# Changing a nanobody against a Pseudoxanthomonas Rap1a immunity protein domain

Target, a Rap1a immunity protein domain-containing protein from Pseudoxanthomonas: MLAAMTVVDGACALTVADYEAQRDSADPEVRIAQGIYLLGLGNGFTYANAALATGGQRPLYCAPPKLALNEDNYRRIIDEALRKAREDGRVRDEEPVELFLLIGLSRTFPCA

Starting nanobody: EVQLVESGGGLVQAGGSLRLSCVASGIIIELASIAWYRQPPGNERDWVATIFDDLTLYADSVKGRFTVSRDNAKNTLYLQMNSLEPEDTATYYCWDNGNKIWGQGTLVTVSS

Predicted complex (target, then binder):
């Protein structure tokens, strides 16, 4: 019996459904753990964006100077992106929430 | 030509409130990604808040005390500052992220 194994970093595979369940959890440890994840994700996008700019490439979004987003800011950005996408019928519960953070950052901080 | 003009700064005692205005010309503030920044004496400018569409974002240091809003008919952005602390003493600027334009700033001094 051959088992197909996909190497998946569990911290990188957060679905929309998982995100919303964690956000709405009654357990504060679940909400705190999600906040730590979102900070890491958002900071990762920040450094990737800076690397693109340093390399003379078009950034993913155009952050204002010295922007310092916290986990609540990232949640608000994700939630607005999900709300907009649901109005268009374009959200599935199994989609990665990390994509919606990037979409939300691009909408909130457009380049030109 | 794009211009942003801040006003409403002054001297206020700790625990007090103040409302700042940022009047825009050359852009439609309803469609813009606009932020408030502050520069404490002898320090760099720090991000305070952003408004874009229906989304408002706040720095940790001001969340729950400051509220950003706009009046589209007057093409004006507001910053309502409540429960002011001496650490809020700074020159406050508005920033248009699309055109990369600063206002001239308005000084807020919070005395203990």
């Amino acid at each position: 019996m051959l088992a197909a194994m996909t190497v998946v970093d569990g911290a990188c595979a957060l679905t929309v459904a998982d995100y919303e369940a964690q956000r709405d959890s009654a357990d504060p440890e679940v909400r705190i753990a999600q906040g730590i994840y979102l900070l890491g994700l958002g900071n990762g996008f920040t450094y990737a964006n800076a690397a693109l700019a340093t390399g003379g490439q078009r950034p993913l979004y155009c952050a204002p100077p010295k922007l310092a987003l916290n986990e609540d800011n990232y949640r608000r950005i994700i939630d607005e992106a999900l709300r907009k996408a649901r109005e268009d019928g374009r959200v599935r519960d199994e989609e990665p929430v990390e994509l919606f953070l990037l979409i939300g950052l691009s909408r909130t901080f457009p380049c030109a | 030509e794009v211009q942003l003009v801040e006003s409403g700064g002054g001297l206020v005692q700790a625990g007090g409130s103040l409302r700042l205005s940022c009047v825009a010309s050359g852009i439609i503030i309803e469609l813009a990604s606009i932020a408030w920044y502050r520069q404490p004496p002898g320090n760099e400018r720090d991000w305070v808040a952003t408004i874009f569409d229906d989304l408002t974002l706040y720095a940790d240091s001001v969340k729950g005390r400051f509220t950003v809003s706009r009046d589209n008919a007057k093409n004006t952005l507001y910053l309502q500052m409540n429960s002011l602390e001496p650490e809020d003493t700074a020159t406050y600027y508005c920033w248009d992220n699309g055109n990369k334009i600063w206002g001239q700033g308005t000084l807020v001094t919070v005395s203990s």

The target site combined a proline-rich loop (Cys62 to Asn70), a helical face running from Asp72 past Arg83, and the end of the chain (Arg107 to Ala112). The binder's CDR2 lay along the helical face, while its framework and CDR3 met the loop. Numbering is sequential along each chain and follows no antibody scheme.

Nothing here was made or assayed: all structures and binding effects are computed. Each design was built from, and compared with, the best design so far.

## p.Asp53Tyr and p.Asp54Tyr

Predicted binding was greatly reduced. Binder Asp53 had formed salt bridges with target Lys84 and Arg107, and Asp54 with target Arg83, although both sat near the target's acidic Glu80. Tyr53 only grazed the surface, while Tyr54 rested against Arg83. The rings apparently offered too little in exchange for the charge pairs.

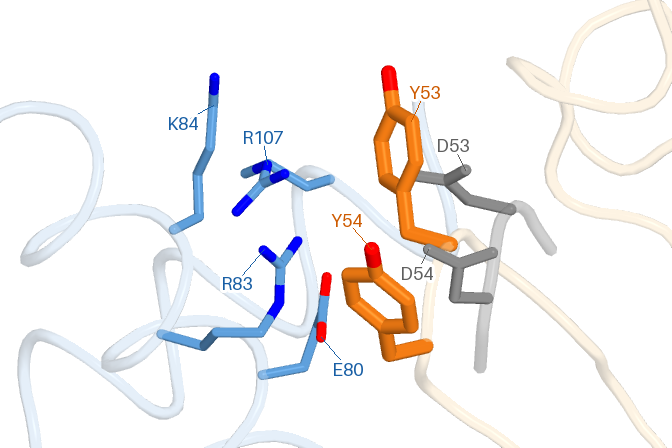
p.Asp53Tyr and p.Asp54Tyr near target Glu80, Arg83, Lys84 and Arg107, with old side chains gray, new ones orange and target residues blue. In every panel, a dashed line is a polar contact in that particular model; only those that persist from model to model count as bonds in the text.

## p.Asp54Glu and p.Asn97Pro

This pair sharply reduced predicted binding, leaving no reliable model of the complex. Binder Asn97 in CDR3 had hydrogen-bonded to the backbone of target Cys62 and touched Pro64. Proline cannot donate such a bond and restricts the loop, but the longer acid at position 54 may also have contributed.

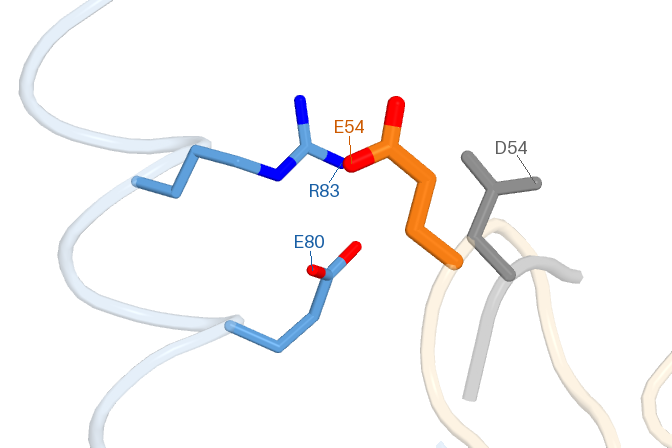
p.Asp54Glu with target Glu80 and Arg83.

## p.Leu57Tyr and p.Tyr58Thr

Predicted binding was again much reduced, and the binder could not be placed with confidence. Its Leu57 had nestled against target Asn73, Arg76 and Ile77, while the backbone of its Tyr58 bonded to Asn73. A bulky tyrosine at 57 could have crowded that spot and displaced the neighboring backbone.

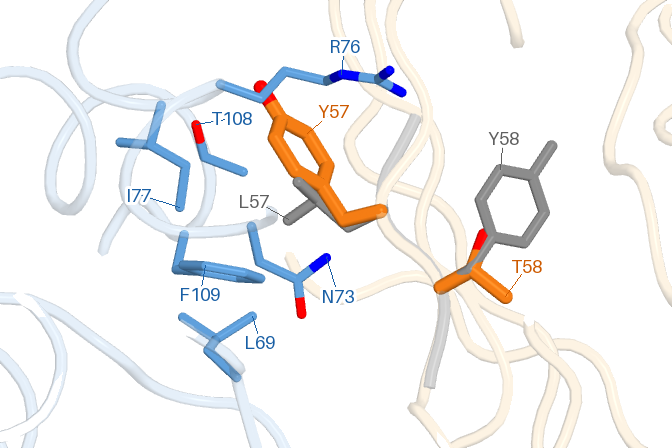
p.Leu57Tyr and p.Tyr58Thr near target Asn73, Arg76 and Ile77.

## p.Phe52Leu and p.Leu57Phe

Here predicted binding was heavily reduced, with no dependable docking arrangement. Binder Phe52 had leaned on target Arg107 and Thr108. Both CDR2 positions stayed hydrophobic, which suggests that greasiness alone was not enough and shape mattered.

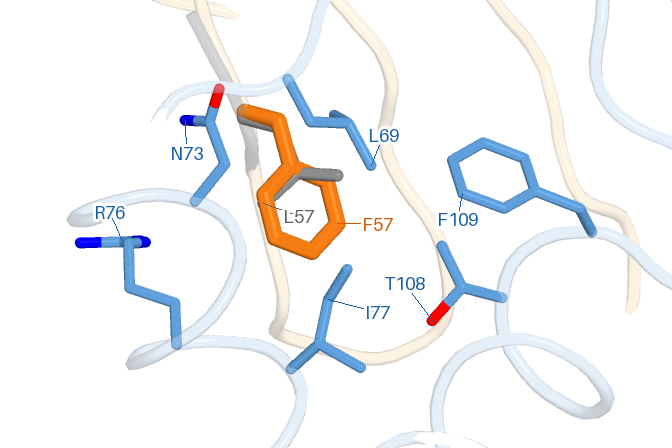
p.Leu57Phe among target Leu69, Asn73, Arg76, Ile77, Thr108 and Phe109.

## p.Phe52Ile and p.Leu57Gln

The result was greatly reduced predicted binding and another unresolved complex. Glutamine put a polar amide where the binder's leucine had met target Ile77, and isoleucine replaced the flat ring beside target Thr108. Either could have spoiled the fit.

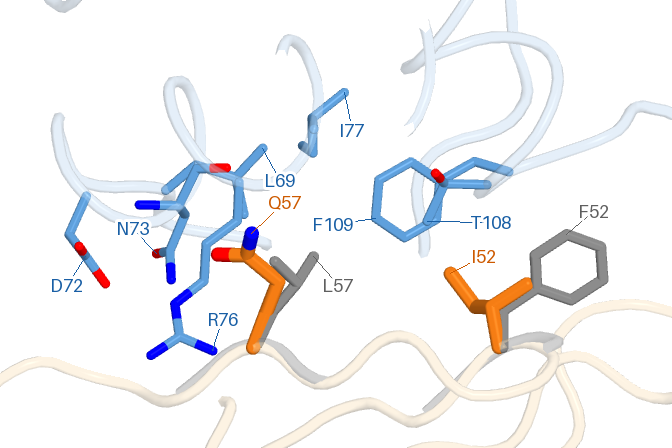
p.Leu57Gln and p.Phe52Ile, overlaid on the earlier design's pose, near target Asn73, Arg76, Ile77 and Thr108.

## p.Leu55Gln and p.Thr56Asp

Predicted binding was reduced. Binder Leu55 had spanned target Arg76, Ile77 and Thr108, whereas Gln55 engaged only Arg76, adding a hydrogen bond to its backbone. Binder Asp56 formed a salt bridge and a backbone hydrogen bond with the same arginine, which Thr56 had only brushed. The new polar contacts seemingly did not repay the lost nonpolar packing.

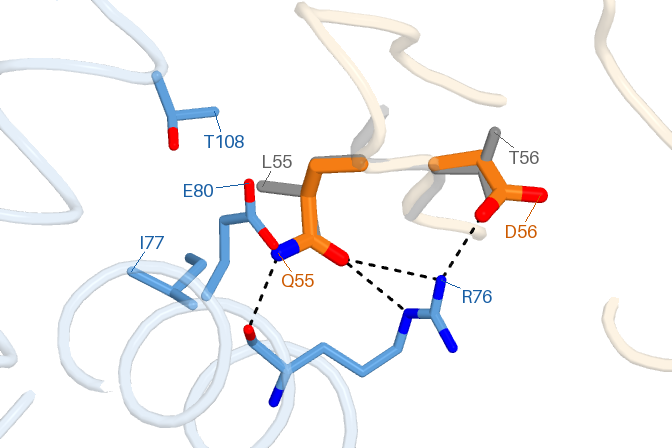
p.Leu55Gln and p.Thr56Asp near target Arg76, Ile77, Glu80 and Thr108.

## p.Leu31Asp and p.Gly98Arg

Predicted binding was improved, making this the best design so far. Binder position 31 in CDR1 made no lasting target contact before or after. In CDR3, Arg98 reached target Pro110 and Ala112, which glycine had not, although binder Trp102 lost touch with target Pro65. The added reach is the likelier explanation, but neither change was tried alone.

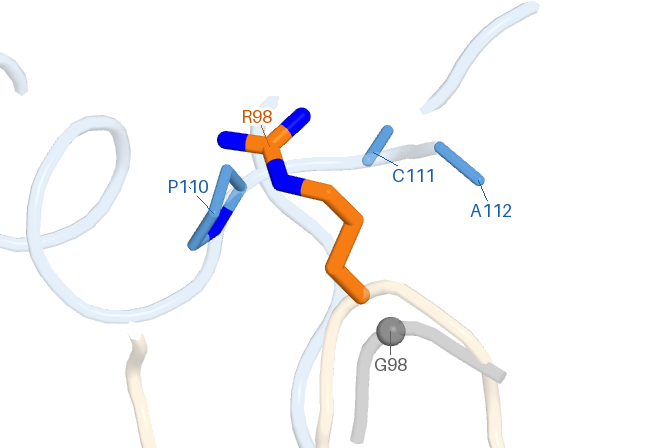
p.Gly98Arg with target Pro110, Cys111 and Ala112.

## p.Thr56Tyr and p.Trp95Ile

These changes reduced predicted binding. Binder Trp95 had lain against target Pro64 and Pro65, and Ile95 held neither. Binder Asn97 also lost its hold on the loop, while Tyr56, like the threonine, only skimmed target Arg76. Proline rings stack well on aromatic faces, so losing the indole probably mattered most.

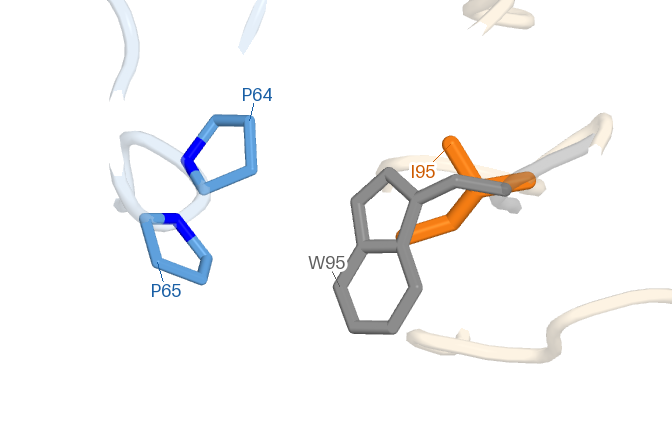
p.Trp95Ile with target Pro64 and Pro65.

## p.Phe52Pro and p.Leu57His

Predicted binding was severely reduced, and no trustworthy pose emerged. Proline constrained the CDR2 backbone near target Thr108, while histidine brought a polar ring toward target Ile77. Every replacement of binder Leu57 had gone this way, though always alongside another change.

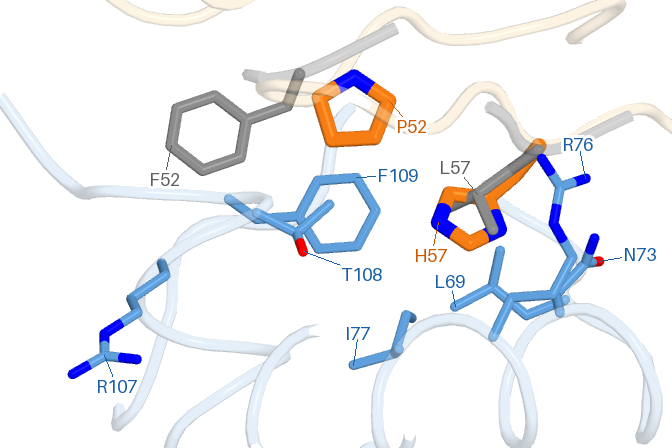
p.Leu57His and p.Phe52Pro near target Asn73, Arg76, Ile77, Arg107 and Thr108.

## p.Phe52Asn and p.Asp54Arg

This pair improved predicted binding and was carried forward with Asp31 and Arg98. Binder Asn52 kept contact with target Thr108, so a ring was not essential there. Arg54 lay against target Arg83, giving up the salt bridge but removing an acid from beside target Glu80. Binder Arg98 also gained a hydrogen bond to the backbone of target Cys111.

Arginines can stack despite their like charges, which may have helped, but the contacts did not fully explain the gain.

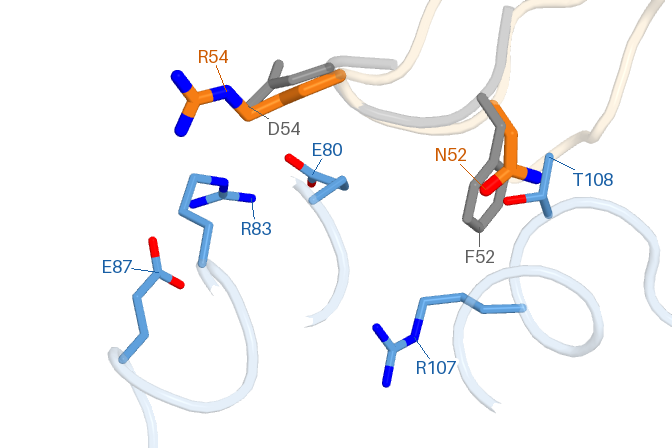
p.Asp54Arg and p.Phe52Asn near target Glu80, Arg83, Glu87, Arg107 and Thr108.

## p.Asp53Arg and p.Asn97Ser

A large reduction in predicted binding followed. Binder Arg53 lost the aspartate's salt bridge to target Lys84 and found no stable partner. Ser97, perhaps too short, gave up the hydrogen bond to target Cys62 and the contact with Pro64. Binder Asn52 also came away from target Thr108, so the losses were spread across the site.

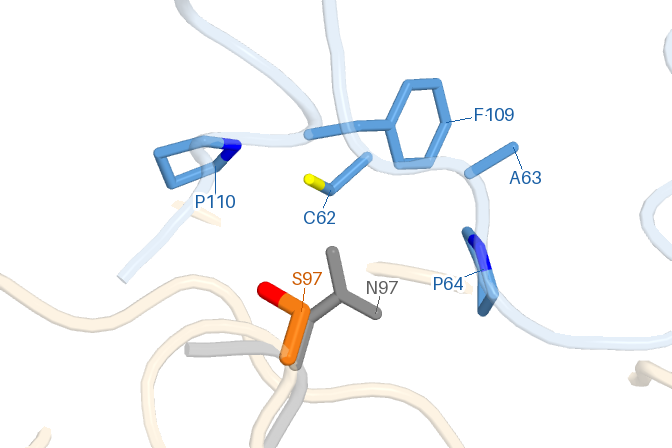
p.Asn97Ser near target Cys62, Pro64 and Pro110.

## p.Ser33Asn and p.Tyr58Glu

Predicted binding was essentially unchanged, and neither change was kept. Binder Asn33 preserved serine's hydrogen bond to the backbone of target Thr108. Glu58 retained the backbone bond to target Asn73 and added a salt bridge with Arg76. Lost CDR3 contacts with target Pro64, Pro110 and Cys111 may have offset that gain.

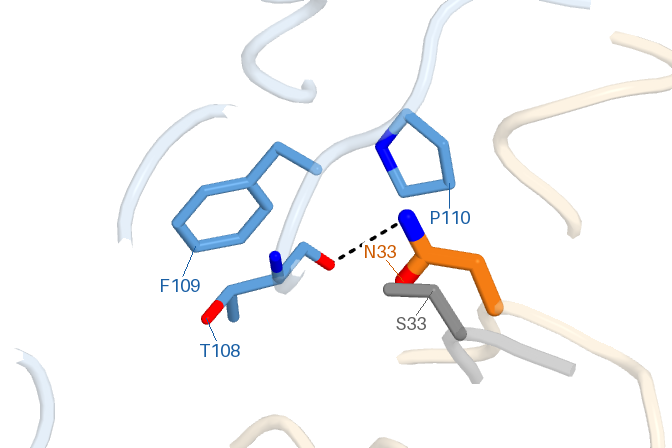
p.Ser33Asn with target Thr108, Phe109 and Pro110.

## p.Asp53Tyr and p.Leu55Phe

Predicted binding was strongly reduced. Binder Tyr53 made no persistent contact in place of the salt bridge to target Lys84. Phe55 still met target Ile77, Glu80 and Thr108, but lost leucine's contact with Arg76, and binder Arg98 slipped off target Pro110 and Cys111. The added bulk may have shifted how the binder sat.

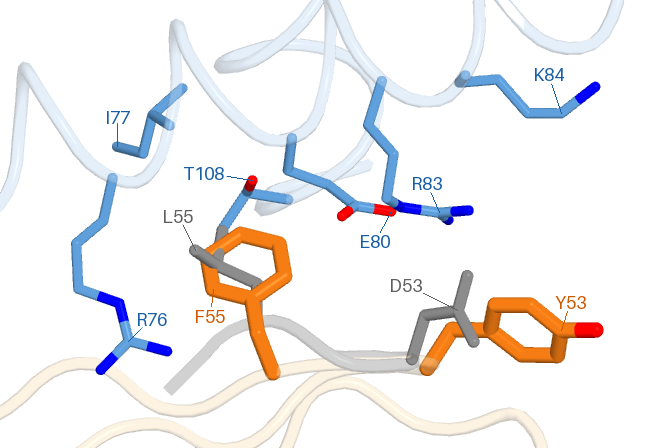
p.Leu55Phe and p.Asp53Tyr near target Arg76, Ile77, Glu80, Lys84 and Thr108.

## p.Leu55Tyr and p.Thr56Asn

This design also had much reduced predicted binding. Binder Tyr55 gained a hydrogen bond to target Thr108 but let go of Arg76, and Asn56 lost the backbone bond that Thr56 had by then formed with that arginine. Binder Asn52 and Asp53 lost their contacts too, suggesting a wider disturbance of CDR2.

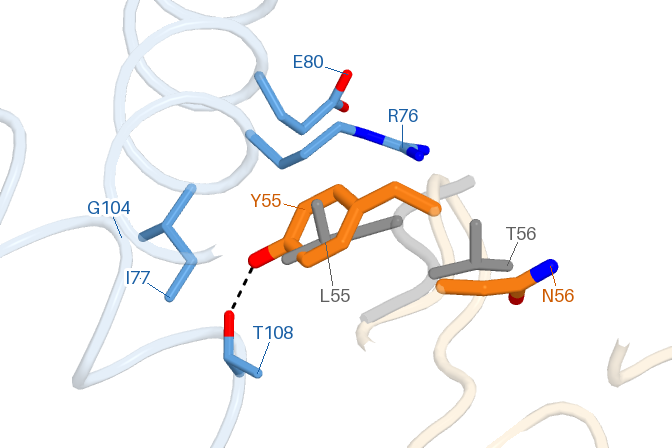
p.Leu55Tyr and p.Thr56Asn near target Arg76, Ile77, Glu80 and Thr108.

## p.Ile34Met and p.Asp53Gly

With these changes predicted binding was improved, and both joined the best design so far. Neither binder Met34 nor Gly53 held a target contact. Glycine gave up the salt bridge to target Lys84 but ended the repulsion from Glu80. Binder Asn52 now bonded to the backbone of target Thr108 and binder Thr50 reached target Phe109, although binder Arg98 lost target Pro110 and Cys111.

Tyrosine and arginine had also removed the acid at 53 without benefit, so glycine's small size or flexibility may have let CDR2 settle. An indirect effect of Met34 was equally possible.

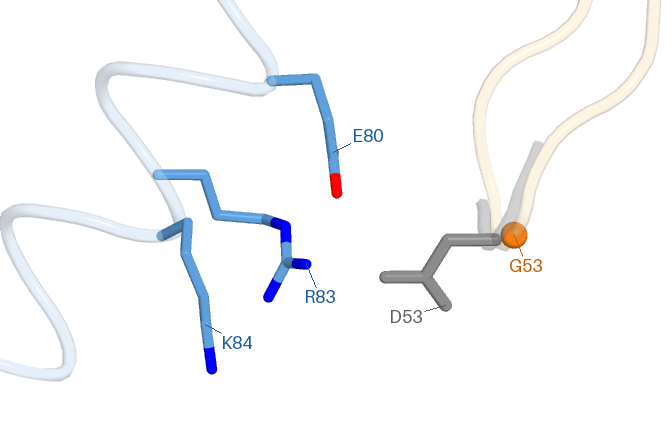
p.Asp53Gly with target Glu80, Arg83 and Lys84.

## p.Ser33Pro and p.Thr50Ser

Predicted binding stayed about the same, so the pair was not adopted. Binder Pro33 traded the hydrogen bond to target Thr108 for contact with Pro110. Ser50, lacking threonine's methyl group, only grazed target Phe109, but binder Leu57 picked up that ring. The exchanges appeared to balance.

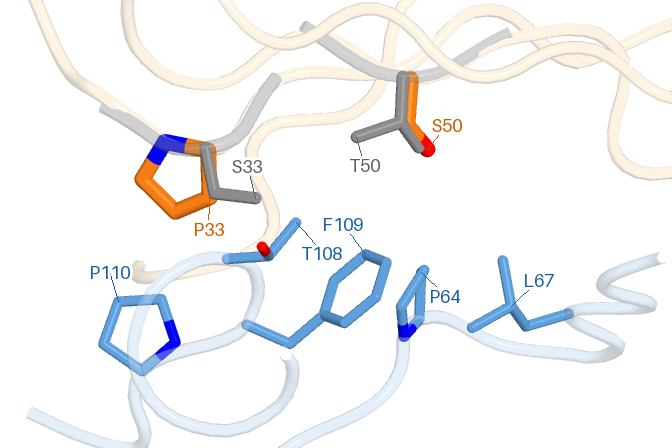
p.Ser33Pro and p.Thr50Ser near target Pro64, Leu67, Thr108, Phe109 and Pro110.

## p.Leu55Phe and p.Tyr58Glu

Predicted binding was reduced. Binder Phe55 touched the same target residues as leucine, and Glu58 again paired with target Arg76, but binder Arg54 and Asp60 lost their packing against target Arg83 and Asn70, respectively. Since Glu58 had been tolerated in an earlier pairing, the phenylalanine was the likelier cause.

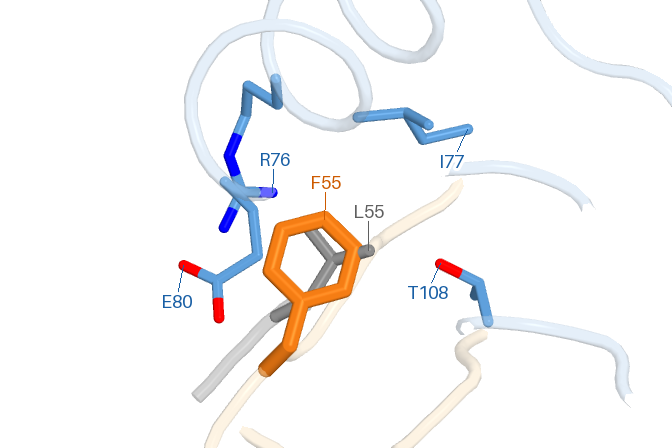
p.Leu55Phe with target Arg76, Ile77, Glu80 and Thr108.

## The best design and what the target favors

The best design overall carried p.Leu31Asp, p.Ile34Met, p.Phe52Asn, p.Asp53Gly, p.Asp54Arg and p.Gly98Arg. Its predicted binding was greatly improved over the start, with a confidently modelled interface.

Final nanobody: EVQLVESGGGLVQAGGSLRLSCVASGIIIEDASMAWYRQPPGNERDWVATINGRLTLYADSVKGRFTVSRDNAKNTLYLQMNSLEPEDTATYYCWDNRNKIWGQGTLVTVSS

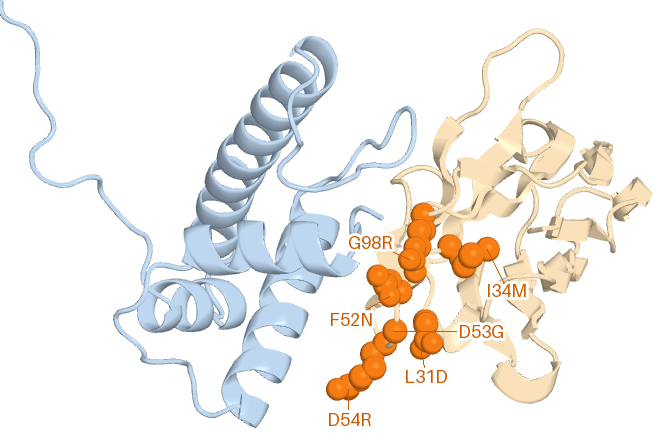
The final complex, with the target pale blue, the binder pale orange and side chains that differ from the start as orange spheres.

Because changes came in pairs, single-position preferences are inferences. On the target's helical face, the predictions favor leucines at binder 55 and 57 against Arg76 and Ile77, supported by backbone hydrogen bonds from binder Thr56 and Tyr58. Near target Thr108 and Arg83, they favor a small hydrogen-bonding residue at binder 52, glycine at 53 and arginine at 54. Binder 33 and 58 were more tolerant.

At the target's proline-rich loop, they favor the broad ring of binder Trp95 and the amide of Asn97, with a long side chain at 98 reaching target Ala112. The framework contributed through Tyr37, Trp47, Glu44, Asp60 and Lys63, none of which was varied.

The predictions argue against aromatic or polar replacements for either leucine, bulky residues at binder 53, and giving up Trp95 or Asn97. They also caution against chasing salt bridges: adding one to target Arg76 never improved predicted binding, while the best design had shed those to Arg83, Lys84 and Arg107.